# Side-chain swaps in a minibinder against a pyridoxamine 5'-phosphate oxidase domain protein

The site on this target, a pyridoxamine 5'-phosphate oxidase N-terminal domain-containing protein, poses a problem of mixed chemistry. Nonpolar and aromatic side chains lie near charged groups and exposed backbone, so a binder has to cover greasy surface without stripping water from polar atoms that it cannot satisfy.

Target sequence: MIPAEFHDLLSSTAVAMVGTIGKRGEPQVTPLWFLWDGERVRISLVDGRQKLRNLQRNPLISVVIVDPARPTYYVELRGRIDDLVPDPELALEQAVARKYTGDWNDVEPPGTTRYTTSIVVERITSQLGH

Starting design, a helical minibinder of 83 residues: SAEEAARARLEEVLGAFPPIVEAFLEAYEAGDKKGMQKAQKQLVDGYFESDNQEVNAYLAMLQAQLMHEMNRIYRKKFLGANQ

Backbone model:
């Protein structure tokens, strides 16, 4: 359960920085959009992209969200993904787009395949900014 | 030289995003809502990497900042909701 003090940040349009593990054990950090569903952070991943391949091989993940208005204020959710589930209807991607942009215009490139997953949080670190 | 390395790094970082930024700005000027969102999706779903590790650190950071700023511009222009 993620503490209530972080819920406003998780519901905001802040961009997440996601750490995954490459095939040689190296860390990789990339940004992405995400959705807080009230229980878990959920992410939509394009098939054929590096972070999806990393997570298929190694489910360990770190998600850092920094408040852009207070850049020393952040939360890190550390843990692992649960299952990677195909999302042919783009249900999560639509919800993510509506969270960030306010609407959905179906500009997904033809043939794009997406998988969804959620973060099983094992550790939380944070810093309240000043 | 350290100066040559720094310049090369800067040029590589600046070159990674211009086509997406140009497409976004062209759509902005045209009032093309779908065009702006298409550029945003290309950026959000894009993977930008260099063999130079110093450039990679900057690329991820700049990608995140561009994602944030483009979204603020999109919302201000078409939704007005972030007043």

All structures and binding outcomes described here are computational predictions, and none has been measured. Each mutant is made from the best design so far and compared with it. Swaps always refer to the binder, and target residues are identified as such.

## 1. M67S

M67, on helix 3 of the binder, rests against target V15, P31, L32 and W33. With serine in its place, predicted affinity is much lower than for the starting design. S67 forms a hydrogen bond to target W33 but gives up the methionine's nonpolar contacts. A small polar group is probably poor compensation for uncovering this hydrophobic patch.

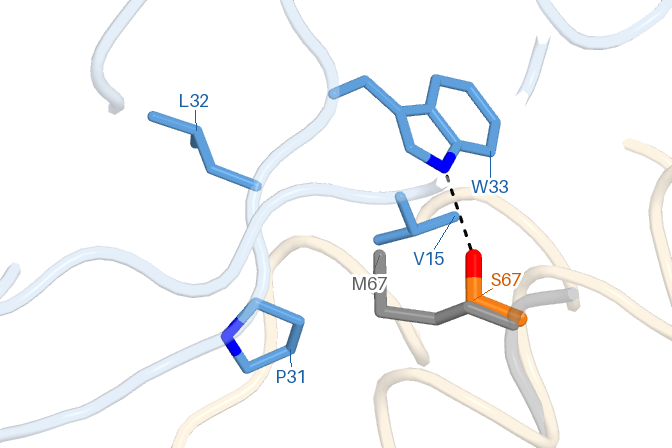
M67S beside target V15, P31, L32 and W33, with the old side chain in gray, the new one in orange and target residues in blue. Throughout, dashed lines are the polar contacts of just the one model drawn; the text counts only contacts that most of the models share.

## 2. M67L

Leucine now replaces the same methionine over the same patch. This swap is predicted to weaken binding sharply. L67 reaches target V15 and P31 but misses L32 and W33. Hydrophobicity alone therefore seems insufficient, and the longer, unbranched methionine may fit where leucine cannot.

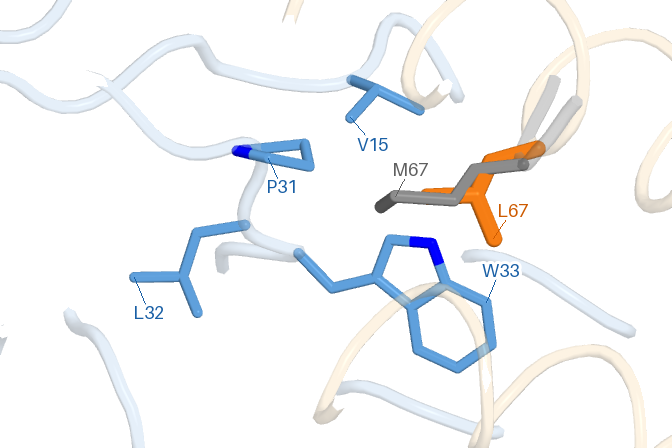
M67L with target V15, P31, L32 and W33.

## 3. R75M

Binder R75, on helix 3, hydrogen-bonds to the backbone of target Y100 and lies against T101. The predicted effect of methionine here is strongly negative. M75 still touches target T101 but cannot donate the hydrogen bond, which plausibly accounts for part of the loss. Farther away, binder Y47 loses its contacts with target Q28 and T30.

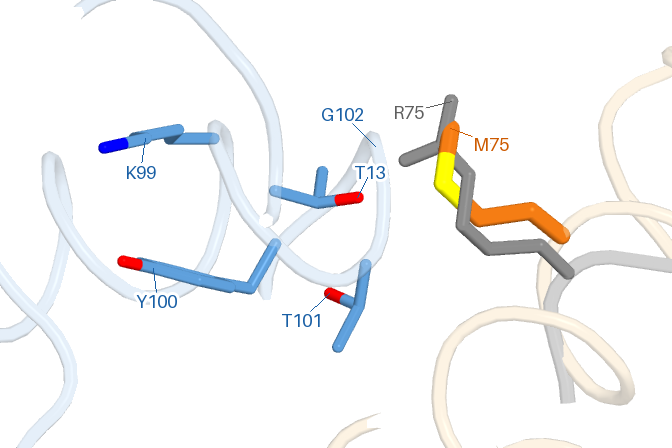
R75M with target T13, K99, Y100, T101 and G102.

## 4. Y74R

Binder Y74, also on helix 3, leans on target T101 and D103 and hydrogen-bonds to D103 and N105. Arginine is predicted to diminish binding greatly. R74 engages only target T101, bonding to its side chain and backbone, while binder M67 loses touch with target W33. A flexible charged chain apparently cannot stand in for the ring, even beside an acidic loop.

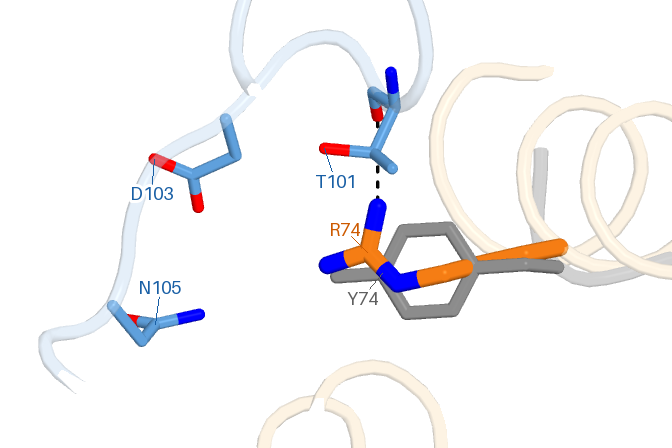
Y74R with target T101, D103 and N105.

## 5. N71R

On helix 3, binder N71 sits against target Y100 and hydrogen-bonds to its backbone. Predicted affinity is far lower with arginine. R71 stays in contact with target Y100, but its hydrogen bond goes to target T13 instead. The side chain may be too large for the space that asparagine occupies.

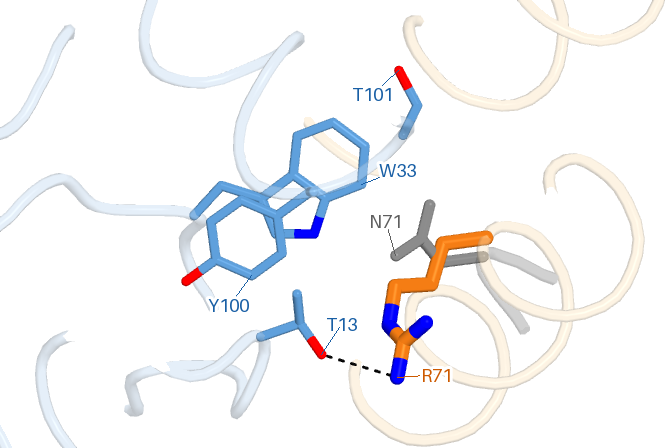
N71R with target T13, W33, Y100 and T101.

## 6. Q37M/A60S/Q63I

Binder Q37, on helix 2, hydrogen-bonds to target T101, D103 and N105 and touches V107. On helix 3, A60 grazes target M17, V29 and P31, and binder Q63 meets that same proline. Together the swaps are predicted to weaken binding severely. The mutant cannot be placed reliably on the target, so its contacts are unknown. Loss of the glutamine's polar network at position 37 is a reasonable suspect, but no swap is tested alone.

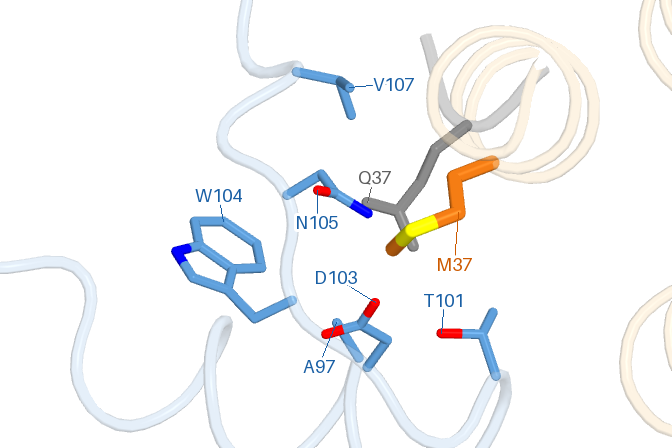
Q37M with target A97, T101, D103, W104, N105 and V107.

## 7. K33S/Y47A/R75A

Binder K33, on helix 2, forms a salt bridge with target D103. The binder's loop residue Y47 bonds to target Q28 and touches T30, while its R75 holds the backbone of target Y100. Shortening all three has a large negative predicted effect. S33 only brushes target N105, A47 only brushes target R49, and A75 has no lasting partner. The combined loss of polar contacts probably outweighs new hydrogen bonds elsewhere, including one from binder E49 to target Q28.

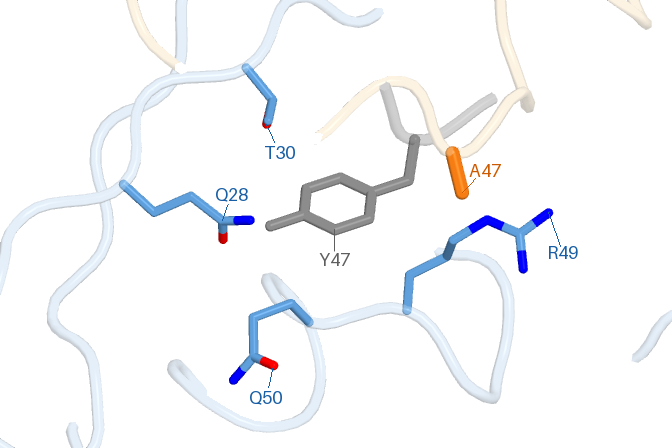
Y47A with target Q28, T30, R49 and Q50.

## 8. V21K

Binder V21 lies on helix 1 and makes no persistent contact with the target. Lysine leaves predicted affinity essentially unchanged, and the swap is not kept. K21 also stays clear of the target, which likely explains the indifference.

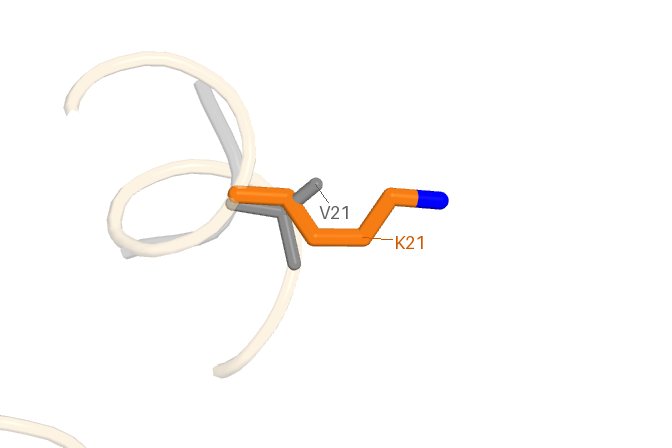
V21K, with no target residue near enough to be drawn.

## 9. P19E/A60T/L79A

Binder P19, on helix 1, is outside the interface. On helix 3, A60 skims target M17, V29 and P31, and L79 rests on target G102. Predicted affinity is lower for this mutant, so the starting design remains the best so far. T60 settles against target M17, V29 and T30 and bonds to the V29 backbone, but E19 and A79 make no stable contact, and binder Y47 lets go of target Q28 and T30. These losses may outweigh the threonine's gains, although the swaps cannot be separated.

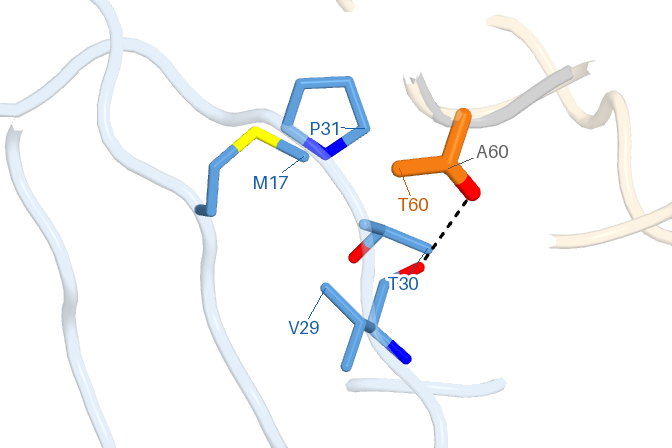
A60T with target M17, V29, T30 and P31.

## 10. Y47D/E49D/N71L

In the binder's loop, Y47 contacts target Q28 and T30, whereas E49 has no regular partner. Binder N71 touches target Y100 and bonds to its backbone. The combination is predicted to strengthen binding, and all three swaps are carried forward in the new best design so far.

D47 lies against target R49, D49 just reaches target Q28 and Q50, and L71 contacts target Y100 without the hydrogen bond. Elsewhere, binder A64 gains contact with target M17, while binder Q37 sheds some hydrogen bonds and M67 parts from target W33. An acid near the target's arginine and a leucine beside its tyrosine both make chemical sense, but no single swap can take the credit.

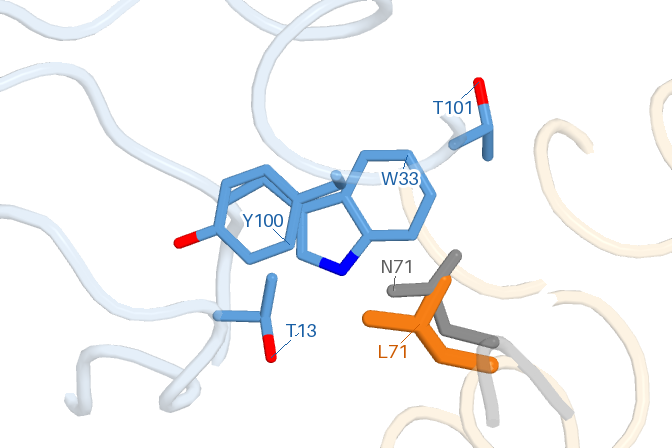
N71L with target T13, W33, Y100 and T101.

## 11. A64Y

Binder A64, on helix 3, now touches target M17 and P31. With tyrosine, predicted affinity is about level with the best design so far, and alanine stays. Y64 extends the contact to target V15, and binder H68 picks up target A14 and V15. There appears to be room for a ring, but the contacts do not explain why it brings no gain.

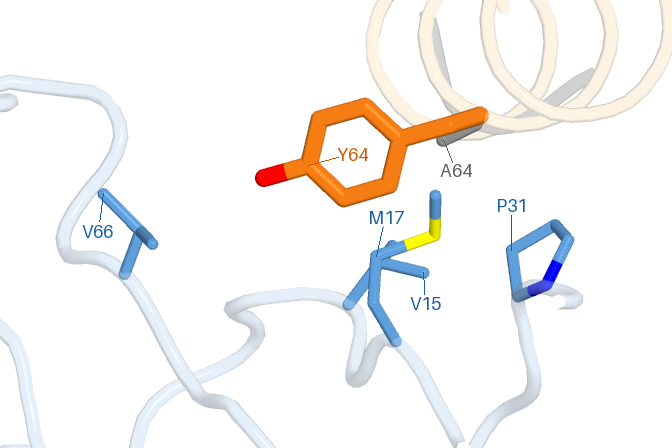
A64Y with target V15, M17, P31 and V66.

## 12. D47I

Isoleucine replaces the binder's loop aspartate, which lies against target R49. The swap is predicted to diminish binding substantially. I47 finds no stable partner, and binder A64 loses target M17. This single change suggests that the aspartate matters, perhaps because its negative charge complements the arginine.

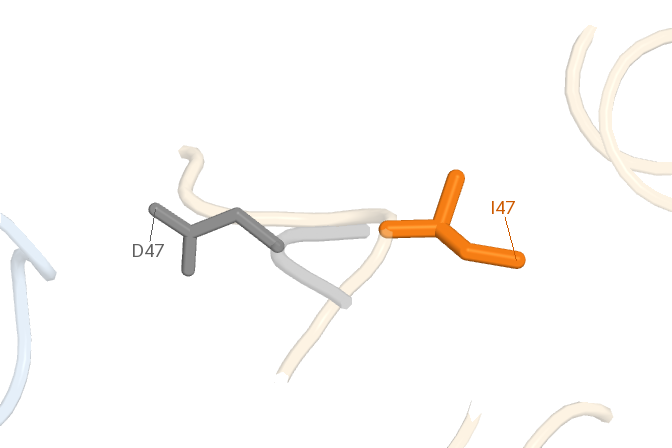
D47I, with the old binder laid onto the new pose and no target residue near enough to be drawn.

## 13. Q37I/V44L/D47L

Binder Q37 bonds to target D103 and N105, V44 on the same helix touches target W33, and D47 meets target R49. Predicted affinity is much lower after these swaps. I37 touches target T101 and N105 without hydrogen bonds, L44 spreads over target P31, L32 and W33, and L47 scarcely reaches target R49. Removing polar groups at positions 37 and 47 likely costs more than the added packing returns. The effect of V44L alone is unknown.

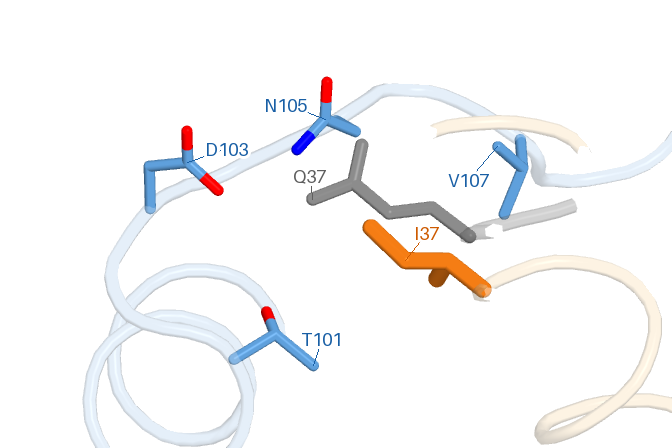
Q37I with target T101, D103, N105 and V107.

## 14. Q37F/K41T/G46N

Along helix 2, binder Q37 bonds to target D103 and N105, and K41 forms salt bridges with target E93 and E108. The binder's loop residue G46 grazes target R49. The predicted effect of changing all three is negative. F37 makes broad contact with target A97, T101, W104, N105 and V107, and N46 bonds to target R49, but T41 only skims target V107. The lost salt bridges and glutamine hydrogen bonds are likely causes, in unknown proportion.

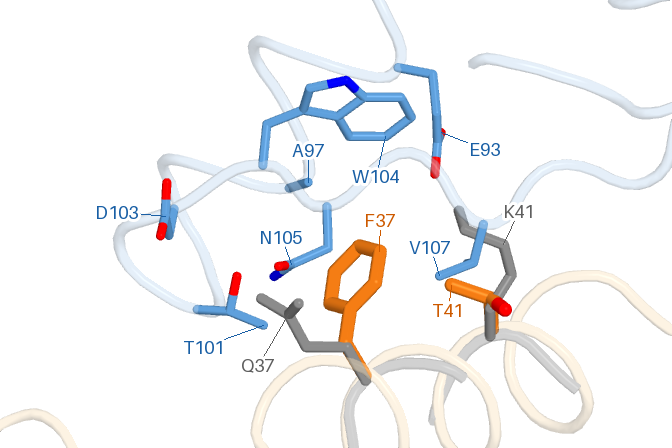
Q37F/K41T with target E93, A97, T101, D103, W104, N105 and V107.

## 15. Y74F

In the best design so far, binder Y74 rests on target T101 and hydrogen-bonds to D103. Removing its hydroxyl is predicted to be roughly neutral, and tyrosine is retained. F74 keeps the contact with target T101, and binder Q37 regains a hydrogen bond to that threonine. Taken with Y74R, this suggests that the ring matters more than the hydroxyl.

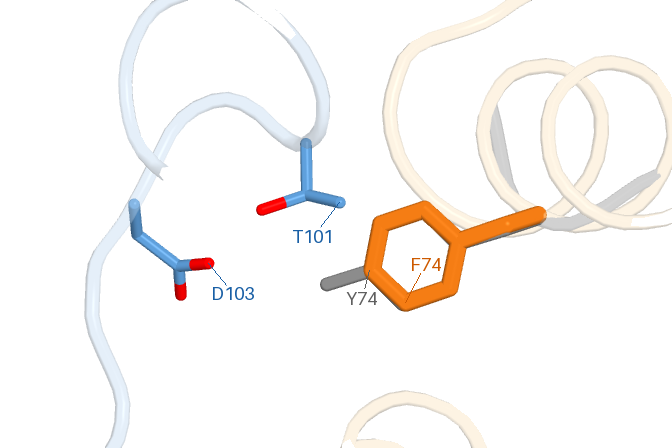
Y74F with target T101 and D103.

## 16. L71W

Binder L71, which lies against target Y100, becomes tryptophan. This is predicted to weaken binding markedly. W71 leaves target Y100 to touch and hydrogen-bond to target T13. Arginine at this position also turns toward that threonine, so large side chains seem to fit poorly beside the target's tyrosine.

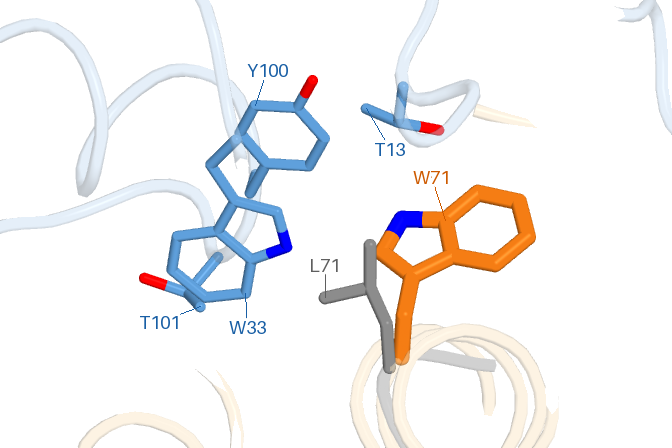
L71W with target T13, W33, Y100 and T101.

## 17. H68Y

Binder H68, on helix 3, sits against target P68. Tyrosine is predicted to boost binding, and this mutant becomes the best design so far. Y68 keeps the proline contact. Elsewhere, binder Q37 bonds to target T101, binder N56 bonds to the backbone of target V29, and binder L71 reaches target W33. The larger ring may cover the proline better or subtly reseat the binder.

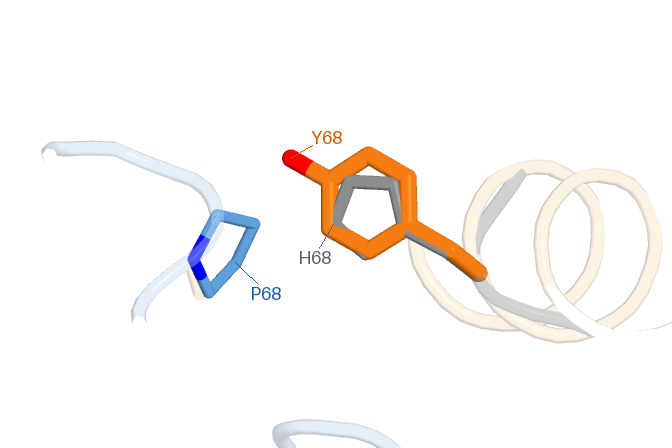
H68Y with target P68.

## 18. R75Y

Binder R75 now touches target T13 and bonds to the backbone of target Y100. Predicted affinity is lower with tyrosine, so arginine stays. Y75 preserves both interactions and also leans on target Y100, while binder Y68 gains contacts with target A14 and V15. The contacts do not explain the decline, although arginine's charge or flexibility may contribute.

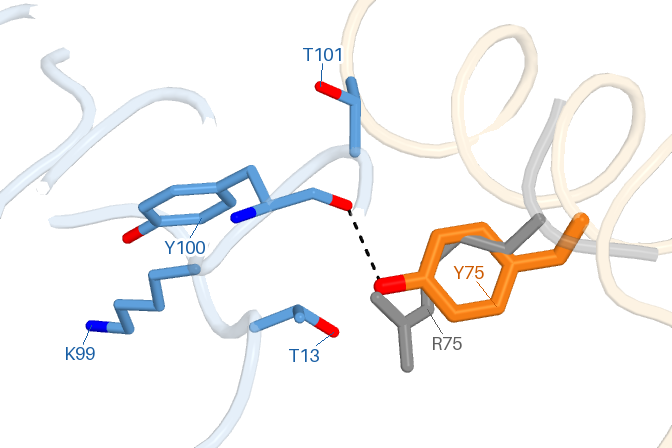
R75Y with target T13, K99, Y100 and T101.

## The final design and what the target favors

The best design overall is Y47D/E49D/H68Y/N71L. Its predicted affinity is much higher than that of the starting design, and its interface is modelled with confidence.

Final sequence: SAEEAARARLEEVLGAFPPIVEAFLEAYEAGDKKGMQKAQKQLVDGDFDSDNQEVNAYLAMLQAQLMYEMLRIYRKKFLGANQ

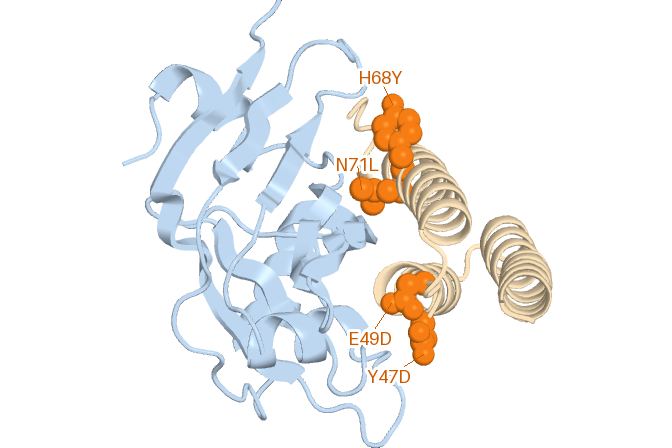
The whole final complex, with the target in pale blue, the binder in pale orange and side chains that differ from the start as orange spheres.

Along binder helix 3, the predictions favor nonpolar and aromatic side chains of particular shapes. Methionine at 67 covers target V15, P31 and L32, and tyrosine at 68 meets target P68. Leucine at 71, adopted as part of a combined swap, contacts target W33 and Y100. Position 74 accepts tyrosine or phenylalanine against target T101, and position 64 accepts alanine or tyrosine.

Around these residues, the predictions favor matched polar partners. Single swaps support aspartate at 47 beside target R49 and arginine at 75 bonded to the backbone of target Y100. Combined swaps give less direct support to glutamine at 37 for target T101, D103 and N105, lysine at 33 for target D103, and lysine at 41 for target E93 and E108.

The predictions argue against shortening or branching the side chain at 67, putting a large one at 71, trading the ring at 74 for arginine, or making the polar positions hydrophobic. Extra contact is an unreliable guide at this site, since several mutants gain contacts without gaining predicted affinity.